Engineer: A glycine with no side chain to shield its backbone sits in a loop at this site, beside a valine and among several glutamates. The target is the DNA-directed RNA polymerase subunit Rpo6 from Nitrososphaerota, and the binder is a nanobody.

Target sequence: MEKEKKDLPSTEYKGLTRYEKARIIGGRALQLSLGAFPLVETRPGDTVIDIAKREFEAGVLPVIIRRKRPDGSYVDIPLQELLEKQTA

Starting nanobody: QVQLVESGGGLVQPGRSLRLSCAASGYTISSSTMAWYRQAPGKQRELVASIRRRGSTYYADSVKGRFTISRDNGKNTVYLQMNSLKPEDTAVYYCNVPVGGYWGQGTQVTVSS

How does the pair fit together?

Analyst: Every structure and binding effect here is computed, not measured. Numbering runs sequentially along each chain, without an antibody scheme, and swaps are always in the binder. Its CDR1 and CDR3 loops meet target Gly59, Val60 and Gln80, CDR2 reaches from Arg54 and Glu57 on one target helix across to Glu84, and the framework lies against target Phe37 to Arg43.

Engineer: With the start as the running best, what does p.Tyr58Arg in CDR2 do?

Analyst: Predicted affinity is much lower. The tyrosine rests against target Arg54 and Ala58, whereas the arginine candidate has no reliable pose. Replacing a flat ring with a positive charge beside a target arginine is plausibly unfavorable.

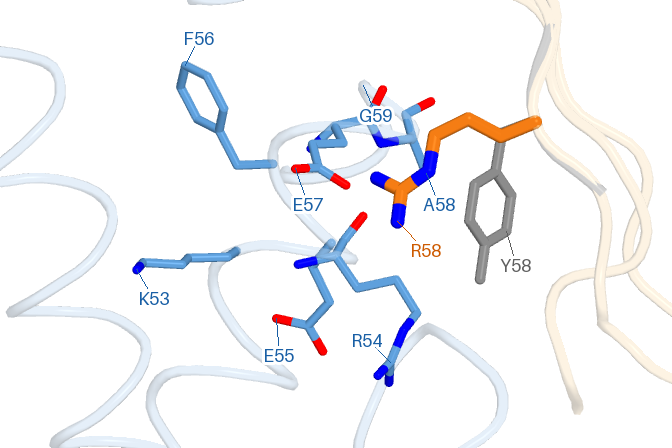
Binder p.Tyr58Arg is overlaid on the earlier pose near target Arg54 and Ala58, with the old side chain gray, the new one orange and target residues blue. Each close-up shows one of several predicted models, with close polar atoms joined by dashes; the text goes by what most predictions agree on, which may be fewer bonds.

Engineer: And p.Arg54Ser, also in CDR2?

Analyst: The modelled interface improves, making this the running best. The binder's arginine lies against target Glu84 but close to the positive Lys85. Serine keeps the Glu84 contact and adds a hydrogen bond to it, probably relieving charge repulsion too.

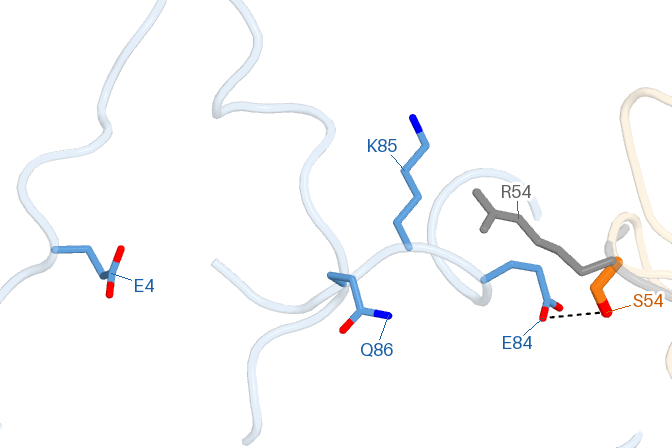
Binder p.Arg54Ser is shown with target Glu84 and Lys85.

Engineer: What about p.Arg53Phe in CDR2 with p.Pro98Asn in CDR3?

Analyst: The pair is predicted to be severely damaging. Binder Arg53 donates a hydrogen bond to the target's Glu81 backbone, and Pro98 contacts target Val60; afterwards, no dependable pose emerges. Polar asparagine may suit that valine poorly, but neither swap is isolated.

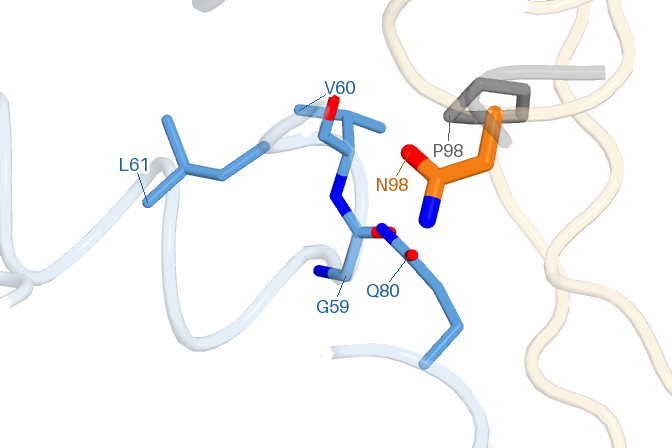
Binder p.Pro98Asn is overlaid on the earlier pose near target Val60 and Gln80.

Engineer: How does p.Ser32Leu fare in CDR1?

Analyst: Predicted affinity decreases. The serine only grazes target Gln80, and the leucine candidate cannot be placed confidently. So faint a contact doesn't explain the loss.

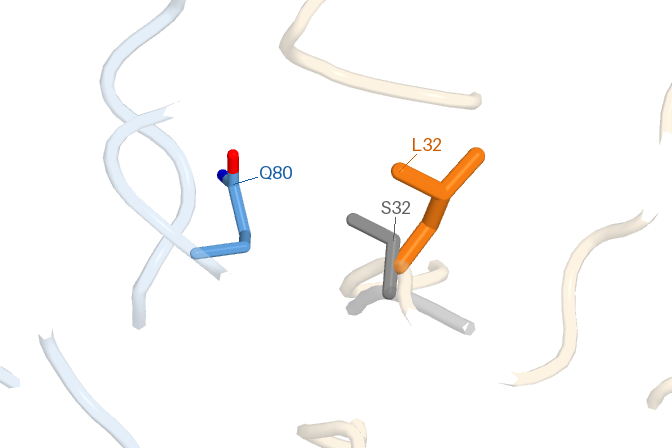
Binder p.Ser32Leu is shown beside target Gln80.

Engineer: Suppose p.Arg53Ile comes with p.Pro98Val?

Analyst: This is predicted to boost binding and becomes the running best. Isoleucine trades the Glu81 backbone bond for packing against target Gln80 and Glu84. Valine keeps target Val60 and also reaches Pro62 and Gln80. In the framework, binder Leu47 gains a backbone hydrogen bond with target Leu39, and Ser62 bonds to target Glu41. Branched nonpolar side chains seem to fit here, though the swaps share the credit.

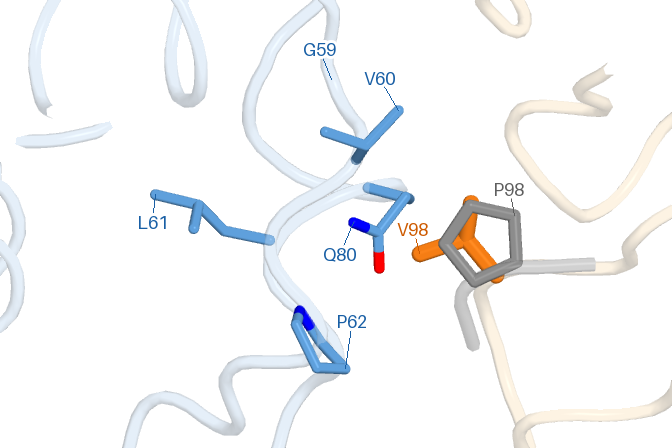
Binder p.Pro98Val is shown with target Val60, Pro62 and Gln80.

Engineer: What follows from p.Arg52Leu in CDR2?

Analyst: Predicted affinity is higher, so the running best takes the leucine. Arginine bonds to the target's Glu57 and Leu83 backbones and forms a salt bridge with Glu84. Leucine gives those up and nestles against target Gly59 and Leu83, while binder Ser54 loses its Glu84 hydrogen bond. Covering that nonpolar patch apparently outweighs polar bonds that must compete with water.

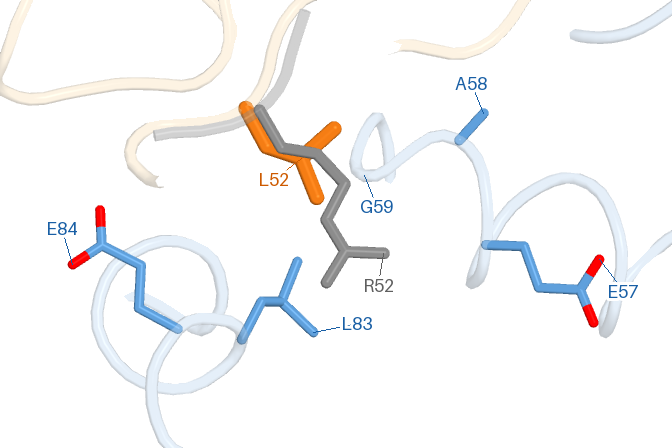
Binder p.Arg52Leu is shown with target Gly59, Leu83 and Glu84.

Engineer: And p.Leu52Val together with p.Val98Tyr?

Analyst: The modelled interface deteriorates sharply. No trustworthy pose replaces the packing of binder Leu52 on target Gly59 and Leu83, or of Val98 on target Val60, Pro62 and Gln80. Valine could be too short, tyrosine too bulky, or both.

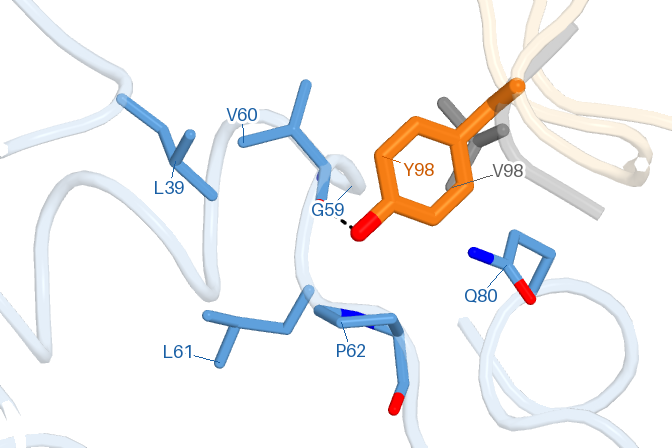
Binder p.Val98Tyr is shown with target Val60, Pro62 and Gln80.

Engineer: What happens with p.Ile53His and p.Tyr58Trp?

Analyst: They are predicted to diminish binding greatly. Histidine exchanges packing on target Gln80 and Glu81 for a hydrogen bond to Glu84. Tryptophan keeps target Ala58 but leaves Arg54 for Val40 and Glu57. Binder Thr33 and Leu52 both lose their packing on target Gly59, suggesting that the new contacts unseat the center.

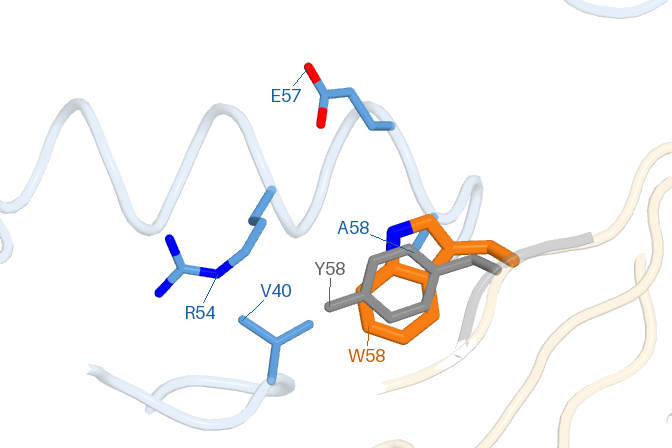
Binder p.Tyr58Trp is shown with target Val40, Arg54, Glu57 and Ala58.

Engineer: How about p.Thr33Asn in CDR1, with p.Leu52Glu, p.Ile53Thr and p.Ser54Ala?

Analyst: Predicted affinity is far lower. In the running best, binder Thr33 touches target Gly59 and bonds to its backbone, while the other three cover target Gly59, Leu83, Gln80, Glu81 and Glu84. This candidate has no credible pose. Glutamate on a nonpolar patch flanked by acids is one suspect among several.

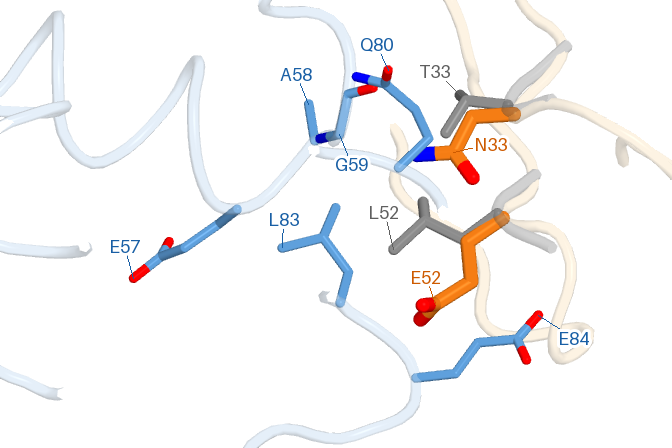
Binder p.Thr33Asn and p.Leu52Glu are overlaid on the earlier pose near target Gly59, Leu83 and Glu84.

Engineer: What does p.Thr33Ile do alone?

Analyst: It is predicted to be highly damaging. Isoleucine touches target Gly59 and Gln80 but has no hydroxyl for the Gly59 backbone bond. Binder Leu52 also leaves Gly59, and Leu47 loses its contacts with target Leu39 and Val40. That hydroxyl probably helps anchor the wider interface.

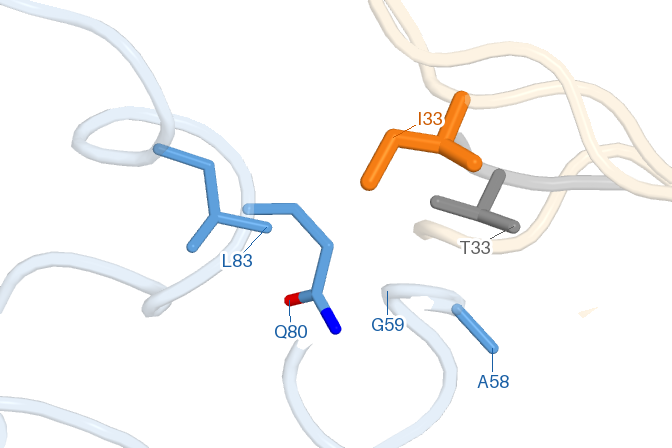
Binder p.Thr33Ile is shown with target Gly59 and Gln80.

Engineer: And p.Thr33Asn combined with p.Ser50Tyr, p.Ile53Ala and p.Tyr58Gly in CDR2?

Analyst: Predicted affinity decreases steeply, and the pose is unresolved. Binder Thr33 and Ser50 normally bond to the target's Gly59 and Ala58 backbones, where larger residues may not fit. Shrinking binder Ile53 and Tyr58 also removes side chains that cover target Gln80, Glu81, Arg54 and Ala58. The effects cannot be separated.

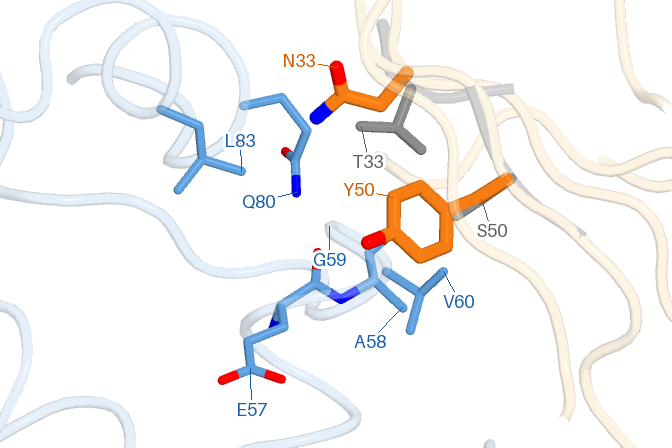
Binder p.Thr33Asn and p.Ser50Tyr are overlaid on the earlier pose near target Ala58 and Gly59.

Engineer: What of p.Ser32Asp, p.Ser56Arg, p.Val98Ile and p.Val99Ser, spanning all three loops?

Analyst: The set is predicted to be advantageous, and all four enter the running best. Neither original serine has a lasting contact. Binder Asp32 now brushes target Gln80, while Arg56 forms salt bridges with target Glu57 and Glu84 and bonds to the Glu57 backbone. Ile98 keeps the valine's partners, and Ser99 retreats from packing on target Pro78 and Gln80 to skimming them.

Binder Thr33 and Ser54 gain hydrogen bonds to target Gln80 and Glu84 respectively, although framework contacts with target Leu39 and Glu41 are lost. A positive charge between two acids is an attractive explanation, but no swap is isolated.

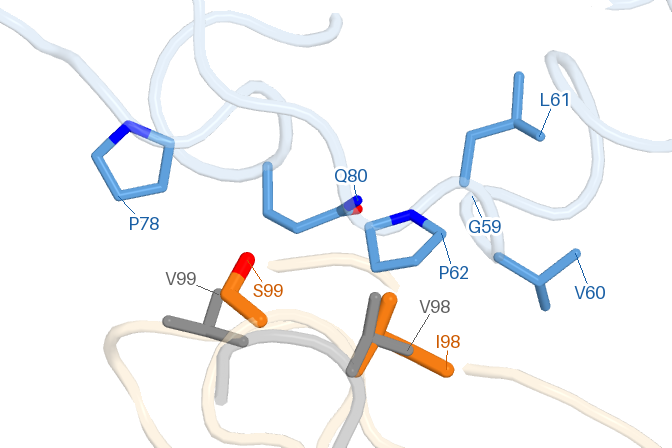
Binder p.Val98Ile and p.Val99Ser are shown with target Val60, Pro62, Pro78 and Gln80.

Engineer: Then p.Ser54Arg, p.Arg56Tyr, p.Ile98Leu and p.Ser99Gly?

Analyst: The modelled interface deteriorates. Binder Arg54 touches target Glu84 without serine's hydrogen bond, and Tyr56 only grazes target Glu57 and Gln86, forfeiting the salt bridges. Leu98 adds target Leu61, while Gly99 just brushes Gln80. Binder Asp32 takes over the Gln80 bond from Thr33, which also loses its packing. The lost charge pairing may contribute.

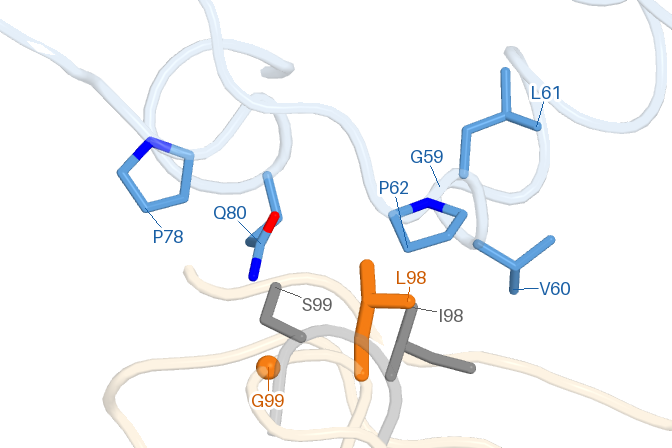
Binder p.Ile98Leu and p.Ser99Gly are shown with target Val60, Leu61, Pro62 and Gln80.

Engineer: What about p.Thr33Asn by itself?

Analyst: Predicted affinity is lower. Asparagine preserves the bond to the target's Gly59 backbone but loses threonine's packing and its Gln80 bond. Binder Ser99 bonds to Gln80 instead, Ile53 trades target Glu81 for Lys85, and Ser54 leaves target Glu84. Threonine's compact shape seems to matter alongside its hydroxyl.

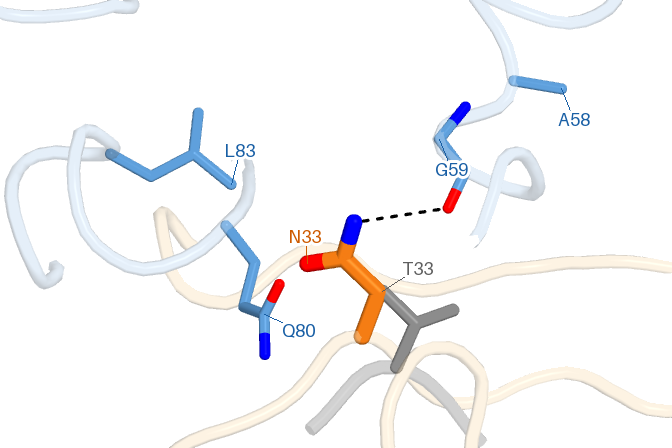
Binder p.Thr33Asn is shown with target Gly59 and Gln80.

Engineer: And p.Ser99Pro in CDR3?

Analyst: It is predicted to diminish binding. Proline sits against target Pro62 and Pro78, where serine only skims Pro78 and Gln80, but binder Thr33 loses its hold on Gln80. The extra packing may not repay that loss.

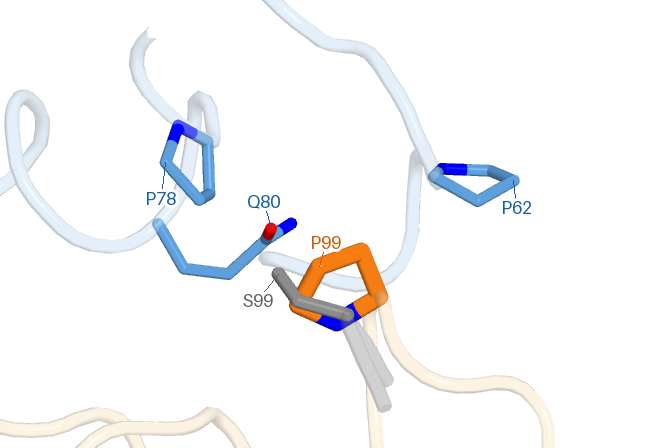
Binder p.Ser99Pro is shown with target Pro62, Pro78 and Gln80.

Engineer: How do p.Thr33His and p.Ser99Thr compare?

Analyst: Predicted affinity decreases greatly. Histidine touches target Gly59 without threonine's hydrogen bonds, and binder Thr99 merely brushes target Gln80. The nanobody shifts, pulling its Leu52 off target Gly59 and Leu83 and its Ile53 off Gln80. The ring may be too large, though both swaps could contribute.

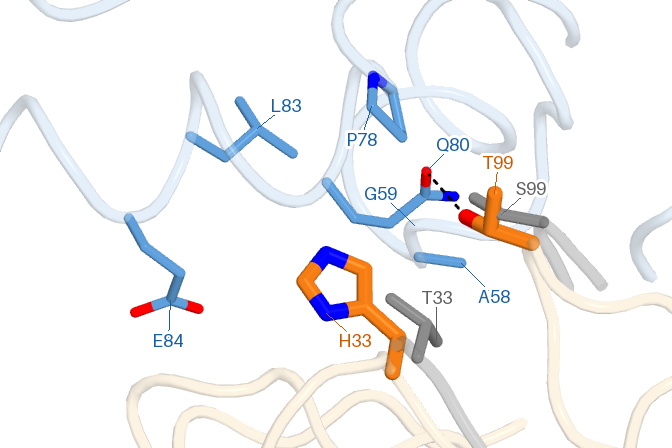
Binder p.Thr33His and p.Ser99Thr are shown with target Gly59, Pro78 and Gln80.

Engineer: What does p.Ser31Phe do in CDR1?

Analyst: It is predicted to be tolerated, with essentially no change, so the running best keeps serine. Either residue only grazes target Glu81, suggesting a peripheral position.

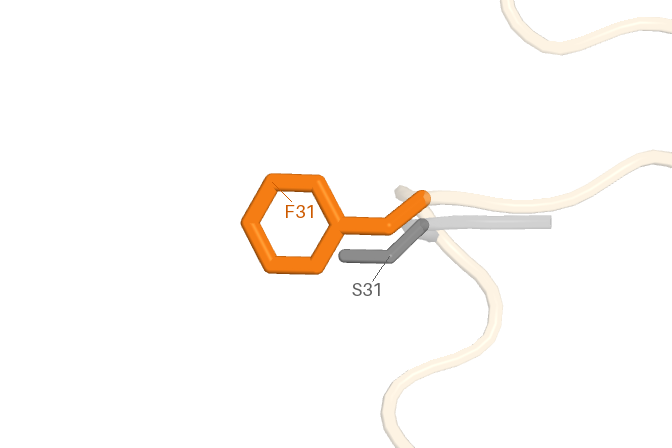
Binder p.Ser31Phe is shown with no target residue close enough to draw.

Engineer: And p.Thr33Asn, p.Leu52Arg, p.Ile98Asn and p.Ser99Ala together?

Analyst: The modelled interface deteriorates badly. Binder Asn33 retains only the bond to target Gly59, and Arg52 trades nonpolar packing for a salt bridge with target Glu84. Asn98 leaves target Val60 and only skims Leu61, Pro62 and Gln80, while Ala99 loses touch. Binder Arg56 releases target Glu57, and Ile53 leaves Glu81. Framework bonds to target Leu39 and Glu41 return, apparently without offsetting the lost packing.

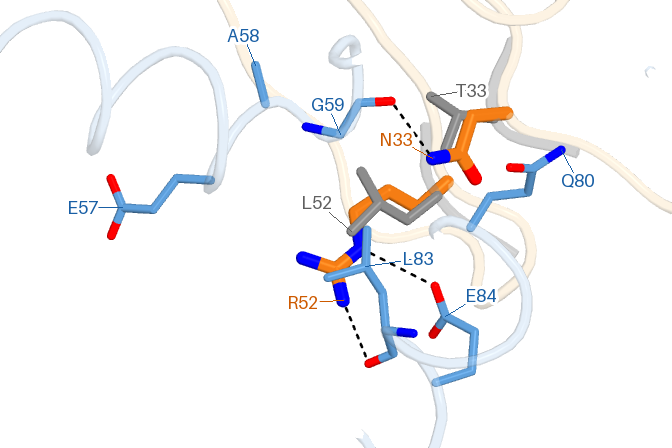
Binder p.Leu52Arg and p.Thr33Asn are shown with target Gly59, Leu83 and Glu84.

Engineer: What about p.Ile98Glu?

Analyst: Predicted affinity is much lower. Isoleucine covers target Val60, Pro62 and Gln80, whereas glutamate yields no convincing pose. Burying a charge against that largely nonpolar surface is probably costly.

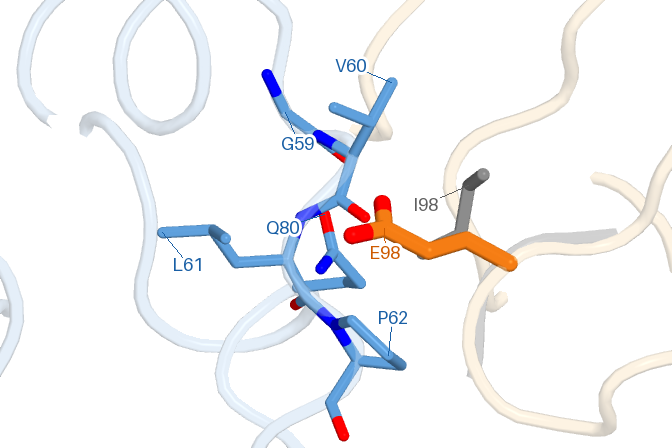
Binder p.Ile98Glu is overlaid on the earlier pose near target Val60, Pro62 and Gln80.

Engineer: Which design comes out best overall?

Analyst: The one carrying p.Ser32Asp, p.Arg52Leu, p.Arg53Ile, p.Arg54Ser, p.Ser56Arg, p.Pro98Ile and p.Val99Ser. Its interface is confidently modelled, and its predicted affinity is far higher than the start's.

Final nanobody: QVQLVESGGGLVQPGRSLRLSCAASGYTISSDTMAWYRQAPGKQRELVASILISGRTYYADSVKGRFTISRDNGKNTVYLQMNSLKPEDTAVYYCNVISGGYWGQGTQVTVSS

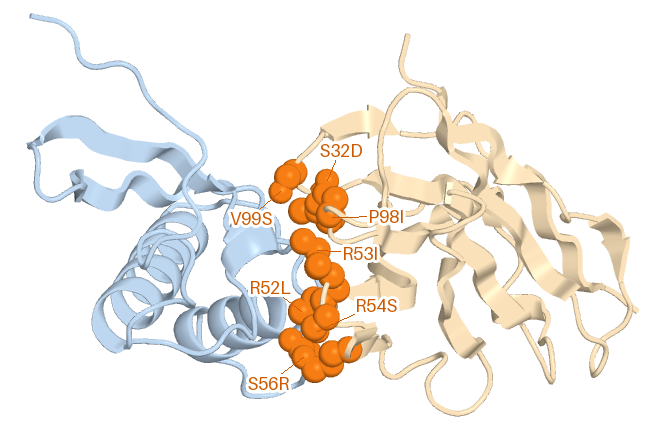
The final complex shows the target in pale blue, the binder in pale orange and side chains that differ from the start as orange spheres.

Engineer: So what does this target want from a binder?

Analyst: The predictions favor close packing around target Gly59, held by well-placed polar bonds. At binder position 33 they favor threonine, which both packs and bonds to target Gly59 and Gln80. They favor leucine at 52 over target Gly59 and Leu83 and, from combined swaps, branched nonpolar residues at 53 against target Gln80 and Glu81 and at 98 against Val60 and Pro62.

Around that center, the favored design has binder Ser50 bonding to the target's Ala58 backbone, Ser54 bonding to target Glu84, Arg56 between target Glu57 and Glu84, and Tyr58 against target Arg54 and Ala58. The predictions argue against larger residues at binder 33, charge at 52 or 98, arginine at 54 or 58, and new contacts that come at the expense of target Gly59 or Gln80.